# Substitutions in a minibinder against a bacterial DRTGG domain-containing protein

The target is a bacterial DRTGG domain-containing protein.

Target sequence: MRLSEVKRILKAQVATGEDRLDMEIMAGAGGDLMSDILRGPKEGVLLLSGLNNIQSVRTAVIAGASALILVRDKIPDDDMKDQARENGLPLLTTPFTMFTACGRLFSAGLRGVEKKRPE

Starting binder sequence: SLKKKLRKEAKKIHNKIMDIILNAAYEVVQQPKTEENERKKQLLKSLAIAIQDAYDEAMRILQ

Structure prediction before any mutation:
Amino acid sequence: MRLSEVKRILKAQVATGEDRLDMEIMAGAGGDLMSDILRGPKEGVLLLSGLNNIQSVRTAVIAGASALILVRDKIPDDDMKDQARENGLPLLTTPFTMFTACGRLFSAGLRGVEKKRPE
Amino acid sequence: SLKKKLRKEAKKIHNKIMDIILNAAYEVVQQPKTEENERKKQLLKSLAIAIQDAYDEAMRILQ
Repeated sequence: MRLSEVKRILKAQVATGEDRLDMEIMAGAGGDLMSDILRGPKEGVLLLSGLNNIQSVRTAVIAGASALILVRDKIPDDDMKDQARENGLPLLTTPFTMFTACGRLFSAGLRGVEKKRPE
Repeated sequence: SLKKKLRKEAKKIHNKIMDIILNAAYEVVQQPKTEENERKKQLLKSLAIAIQDAYDEAMRILQ
């Protein structure tokens, strides 16, 4: 699924990274616990977070995530946008809550990060 | 209660430790992507994960 399609599904606004909307997204993960975000590979993974702070951007970069989406219409400050841009990390915002955002993406066929799909 | 105060203080200390480690890992990510820097990044990530896991266990025991 392209990040441009994610943007459409989530009615998202692009805070930074408009030139990277062609990026392929292989899976999604929603959560705010930094150790969970850091655990395991994040290449091709879209992260959804409710934490509107610089550490959520830095954690996403450290994890190697492909994009970061802030839920509930959170508006990142200039420092967040600058650090995301400097690292080539697309940063988007969506009006939806965490559950609704994840649900809309999952309904559109985006998989979770589980290695084997739970039944 | 005293338990509540201790848990609040422990959380403050934990957050400071996590910030130090995560900022160090972030600085490594800004460096050239060499094998040494990749190993340093993974060690700092593993340290952050281990510290968070230990904190969560401690808080669970102290309920």

All structures and outcomes here are predictions from a model, and none has been checked by experiment.

## Ala25Phe, Ala48Lys and Asp53Glu

The mutant combining Ala25Phe, Ala48Lys and Asp53Glu is predicted to bind far more weakly than the starting binder, which remains the working design. Originally, Ala25 rests against target Ile62, Ala48 grazes target Leu38, and Asp53 forms a salt bridge with target Arg39. The mutant cannot be placed reliably on the target. Crowding at the former alanines is plausible, but no single substitution can be blamed.

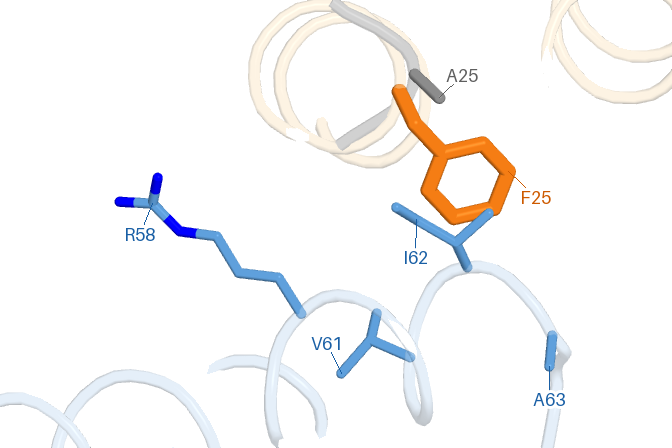
Ala25Phe overlaid on the earlier pose near target Arg58, Val61, Ile62 and Ala63, with the old side chain gray, the new one orange and target residues blue. Throughout, dashed lines are the polar contacts of just the one model drawn; the text follows the consensus of the predictions, so the two can differ.

## Ile49Leu

Ile49Leu leaves predicted binding about the same and is not kept. Either isomer lies against target Ser35, Leu38 and Arg39, although binder Gln52 loses touch with target Leu33 in the mutant. This spot on helix 2 seems indifferent to where the side chain branches.

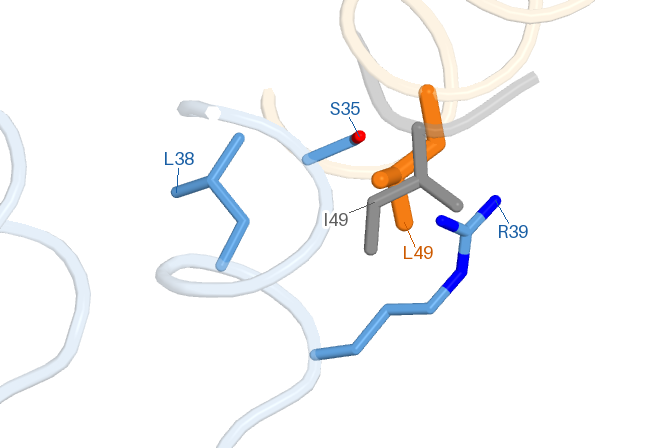
Ile49Leu beside target Ser35, Leu38 and Arg39.

## Lys41Arg

With Lys41Arg, the binder is predicted to bind more weakly, so lysine stays. Lys41 only brushes target Ile62, whereas arginine hydrogen-bonds to its backbone. Meanwhile, on binder helix 1, Leu22 leaves target Met34, Tyr26 leaves target Ile62, and Asn23 loses its hydrogen bond to target Gln55. The new bond apparently costs more than it brings.

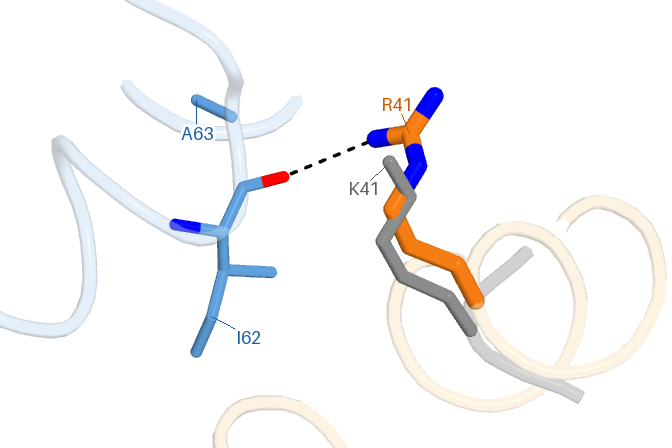
Lys41Arg near target Ile62 and Ala63.

## Lys45Phe

The Lys45Phe mutant is predicted to bind more weakly and is set aside. The ring meets target Leu38 and Ile62, as the lysine does, but binder Tyr26 loses its packing against target Gln83. Although this patch is hydrophobic, a rigid ring may fit it awkwardly.

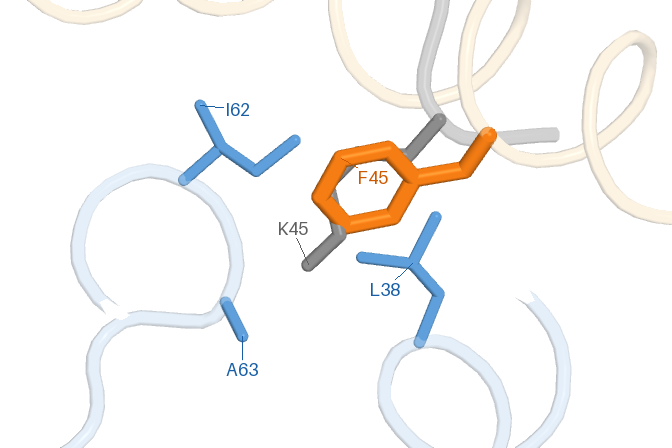
Lys45Phe with target Leu38, Ile62 and Ala63.

## Leu22Ile

Leu22Ile is predicted to make the binder bind more tightly, and this mutant becomes the working design. Both side chains reach from helix 1 to target Met34 and Ile62. Since the partners are unchanged, the gain may come from isoleucine's branch near the backbone fitting this nonpolar surface more snugly.

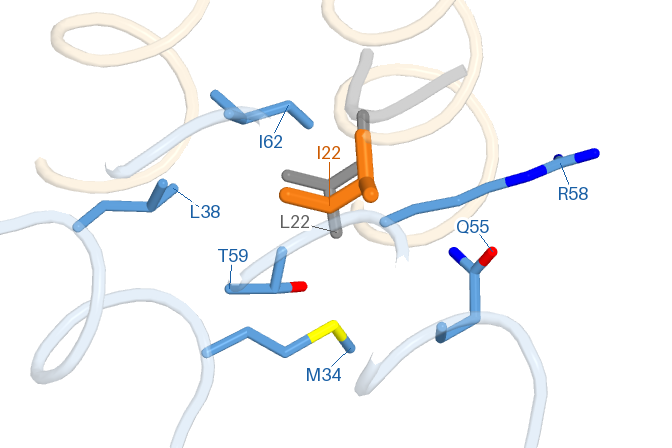
Leu22Ile among target Met34, Leu38, Gln55, Arg58, Thr59 and Ile62.

## Glu35Pro

Predicted binding is essentially unchanged by Glu35Pro, which is not adopted. Neither residue makes a lasting contact with the target. Binder position 35 is at the start of helix 2, where proline is generally easier to accommodate than in mid-helix.

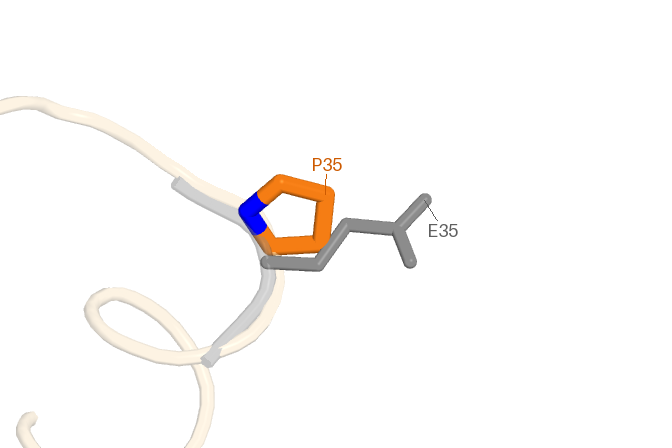
Glu35Pro, with no target residue near enough to draw.

## Gln52Ser

Gln52Ser makes no real difference to predicted binding, and glutamine is retained. Gln52 leans against target Leu33 and Ser35. The shorter serine gives up Leu33 but stays against Ser35 and hydrogen-bonds to it, which looks like an even trade.

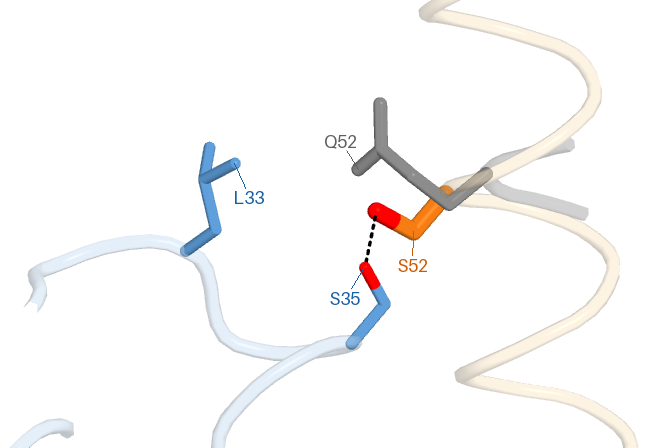
Gln52Ser next to target Leu33 and Ser35.

## Asn23Tyr

The binder carrying Asn23Tyr is predicted to bind more weakly, so the working design stands. Asn23 hydrogen-bonds to target Gln55 and Arg58, while tyrosine merely lies against Arg58. Target Gln55 picks up a backbone hydrogen bond with binder Asp19 and a contact with binder Ile22, but these apparently cannot replace the compact amide's bonds.

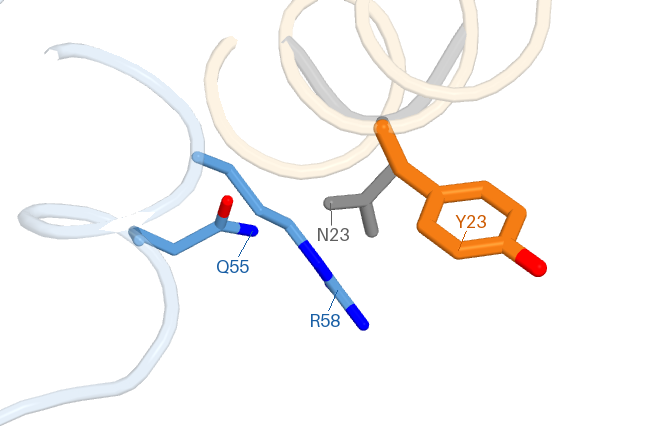
Asn23Tyr facing target Gln55 and Arg58.

## Gln30Phe

Gln30Phe gives a mutant predicted to bind far more weakly, and it is dropped. Gln30, late in helix 1, hydrogen-bonds to target Asn87. Phenylalanine still touches that residue but cannot offer the bond, suggesting that Asn87 needs a polar partner.

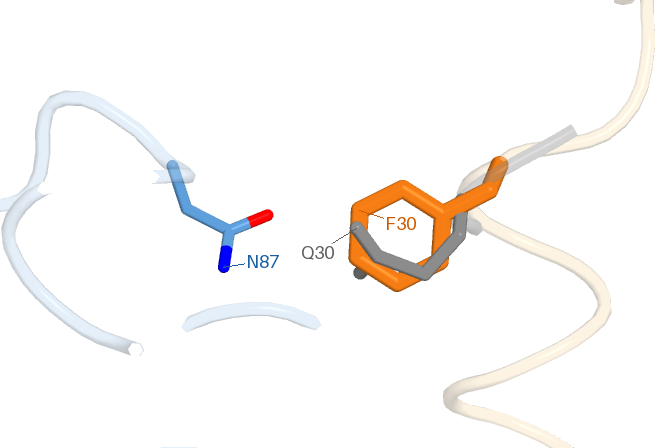
Gln30Phe beside target Asn87.

## Tyr26Leu, Lys41Ala and Ile49Glu

Together, Tyr26Leu, Lys41Ala and Ile49Glu are predicted to make the binder bind far more weakly, and none is kept. No dependable pose emerges. In the working design, Tyr26 lies against target Arg58, Val61, Ile62, Gln83 and Asn87, and hydrogen-bonds to Gln83 and Asn87. Leucine lacks both its ring and its hydroxyl, while Glu49 would bring a charge near target Leu38. Either could matter more than losing the marginal Lys41 contact, but the effects cannot be separated.

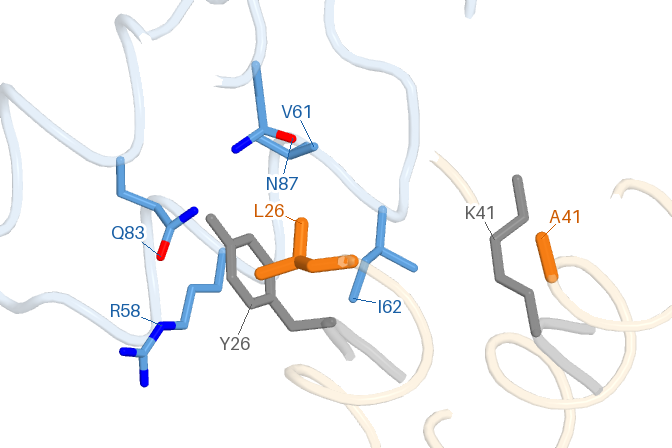
Tyr26Leu and Lys41Ala, shown with target Arg58, Val61, Ile62, Gln83 and Asn87.

## Ile51Ala

The Ile51Ala mutant is predicted to bind more tightly and takes over as the working design. Neither side chain at this helix 2 position steadily touches the target. Elsewhere, binder Met18 gains contact with target Met34 and binder Val29 loses target Ile62. The helices may settle differently, though the contacts do not clearly explain the gain.

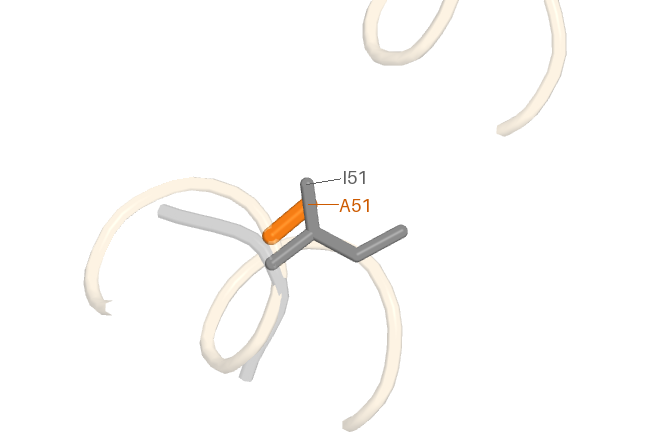
Ile51Ala, with no target residue close enough to show.

## Ala25Leu

With Ala25Leu the binder is predicted to bind more weakly, and alanine stays. Leucine keeps the contact with target Ile62, and binder Val29 regains it. However, binder Lys45 comes away from target Leu38 and Ile62, and binder Met18 from target Met34. Extra bulk here probably displaces its neighbors, which would also fit the earlier mutant containing Phe25.

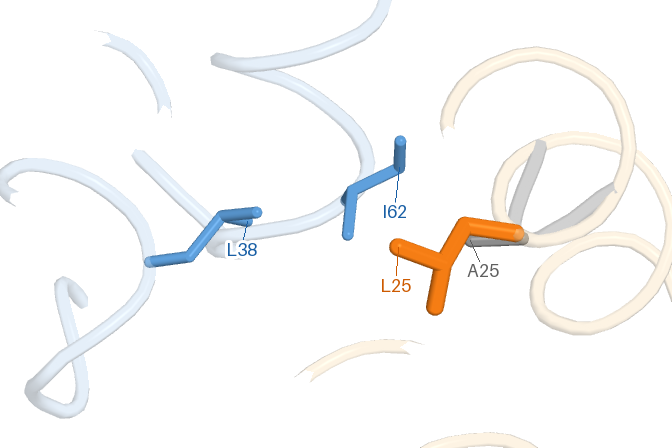
Ala25Leu near target Leu38 and Ile62.

## His14Leu

His14Leu alone leaves predicted binding much as it was and is not taken up. Neither residue at this helix 1 position engages the target consistently. The contact between binder Met18 and target Met34 disappears at no evident cost.

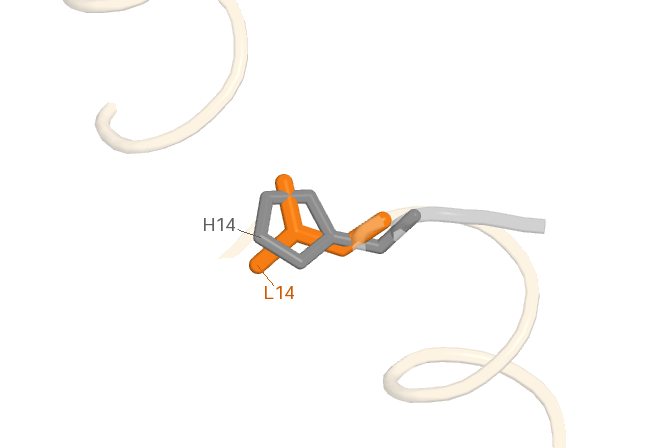
His14Leu, with no target residue within drawing range.

## His14Leu, Lys45Ile and Asp53Gly

Combining His14Leu, Lys45Ile and Asp53Gly yields a mutant predicted to bind more tightly, and all three enter the working design. Leu14 remains off the interface, Ile45 takes over the lysine's contacts with target Leu38 and Ile62, and Gly53 gives up the salt bridge to target Arg39. Binder Met18 also loses target Met34, and binder Ile49 loses target Ser35.

Since His14Leu is neutral alone, the gain more likely involves the other two. An uncharged side chain should suit Leu38 and Ile62, but Lys45Ile is never tested alone.

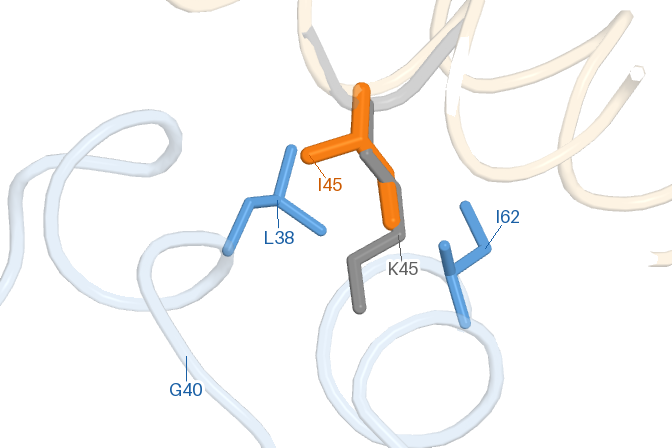
Lys45Ile with target Leu38, Gly40 and Ile62.

## Ile22Tyr

The Ile22Tyr mutant is predicted to bind far more weakly, so isoleucine remains. Tyrosine keeps target Met34 but touches Leu38 in place of Ile62, and binder Tyr26 loses Ile62 too. The ring seems too large for a site that accepts leucine and prefers isoleucine.

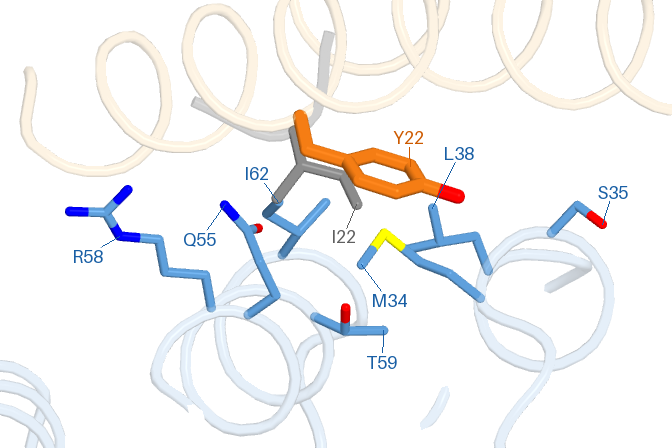
Ile22Tyr among target Met34, Ser35, Leu38, Gln55, Arg58, Thr59 and Ile62.

## Met18Val, Asp19Gln and Gln30Thr

With Met18Val, Asp19Gln and Gln30Thr, the binder is predicted to bind far more weakly, and the set is discarded. Val18 loses methionine's glancing contacts with target Met34, Ser35 and Gln55. Gln19 touches target Gln55 without aspartate's hydrogen bond, and Thr30 no longer reaches target Asn87.

Binder Ile22 and Val29 gain contacts with target Arg58 and Ile62, respectively, and binder Gln52 hydrogen-bonds to target Ser35, but these do not compensate. The lost hydrogen bonds are likely causes, consistent with Gln30Phe, though no substitution is isolated.

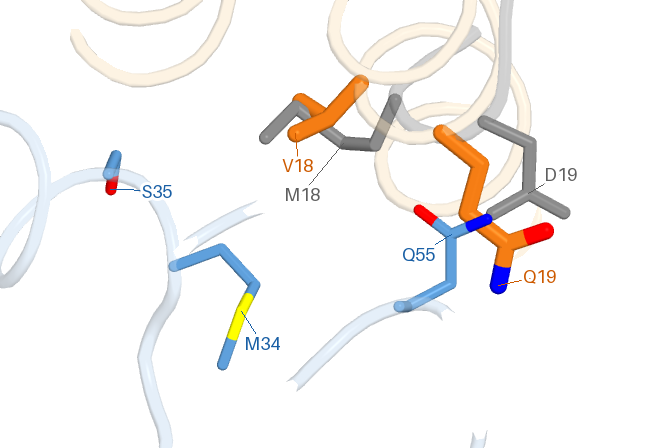
Asp19Gln and Met18Val near target Met34, Ser35 and Gln55.

## Ile45Leu

Ile45Leu is predicted to make the binder bind more weakly and is not kept. Leucine touches the same target residues, Leu38 and Ile62. Binder Lys41 now meets target Ile62 and hydrogen-bonds to its backbone, while binder Asn23 loses its bond to target Gln55. This echoes Lys41Arg and suggests a small, unfavorable shift of the binder.

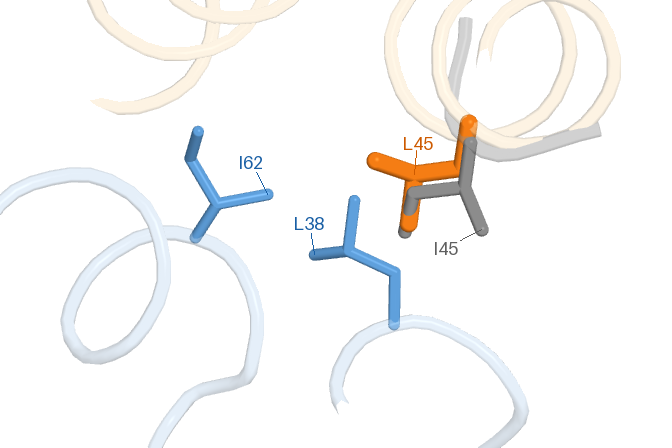
Ile45Leu beside target Leu38 and Ile62.

## The final design

The best design overall carries His14Leu, Leu22Ile, Lys45Ile, Ile51Ala and Asp53Gly. It is predicted to bind far more tightly than the starting binder, and its interface is modelled with confidence.

Final binder sequence: SLKKKLRKEAKKILNKIMDIIINAAYEVVQQPKTEENERKKQLLISLAIAAQGAYDEAMRILQ

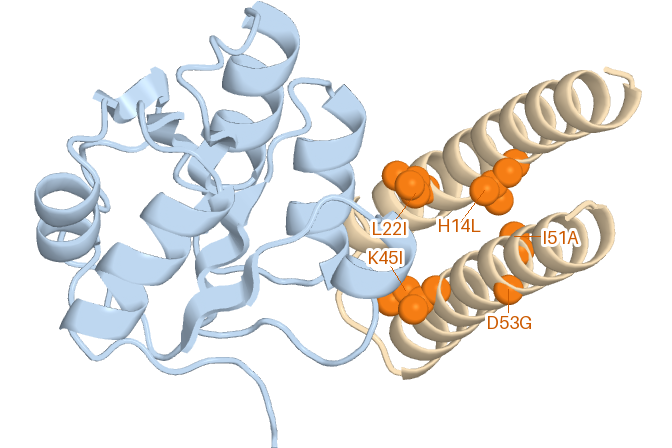
The final complex, with the target pale blue, the binder pale orange and side chains that differ from the start as orange spheres.

## What this target wants from a binder

The predictions favor compact aliphatic side chains against target Met34, Leu38 and Ile62: isoleucine at binder positions 22 and 45, and a small alanine at 25. Alongside them, binder Tyr26 spans target Arg58, Val61, Ile62, Gln83 and Asn87, supplying both a ring and hydrogen bonds. The predictions also favor keeping binder Asp19 paired with target Gln55, Asn23 with Gln55 and Arg58, and Gln30 with Asn87.

Farther along helix 2, the demands look looser. Binder position 49 accepts isoleucine or leucine, 52 accepts glutamine or serine, and the salt bridge from 53 appears dispensable. Away from the interface, alanine is favored over isoleucine at 51.

The predictions argue against aromatic rings at binder positions 22, 23, 30 and 45, added bulk at 25, and a hydrogen bond from 41 that comes at the expense of helix 1 contacts.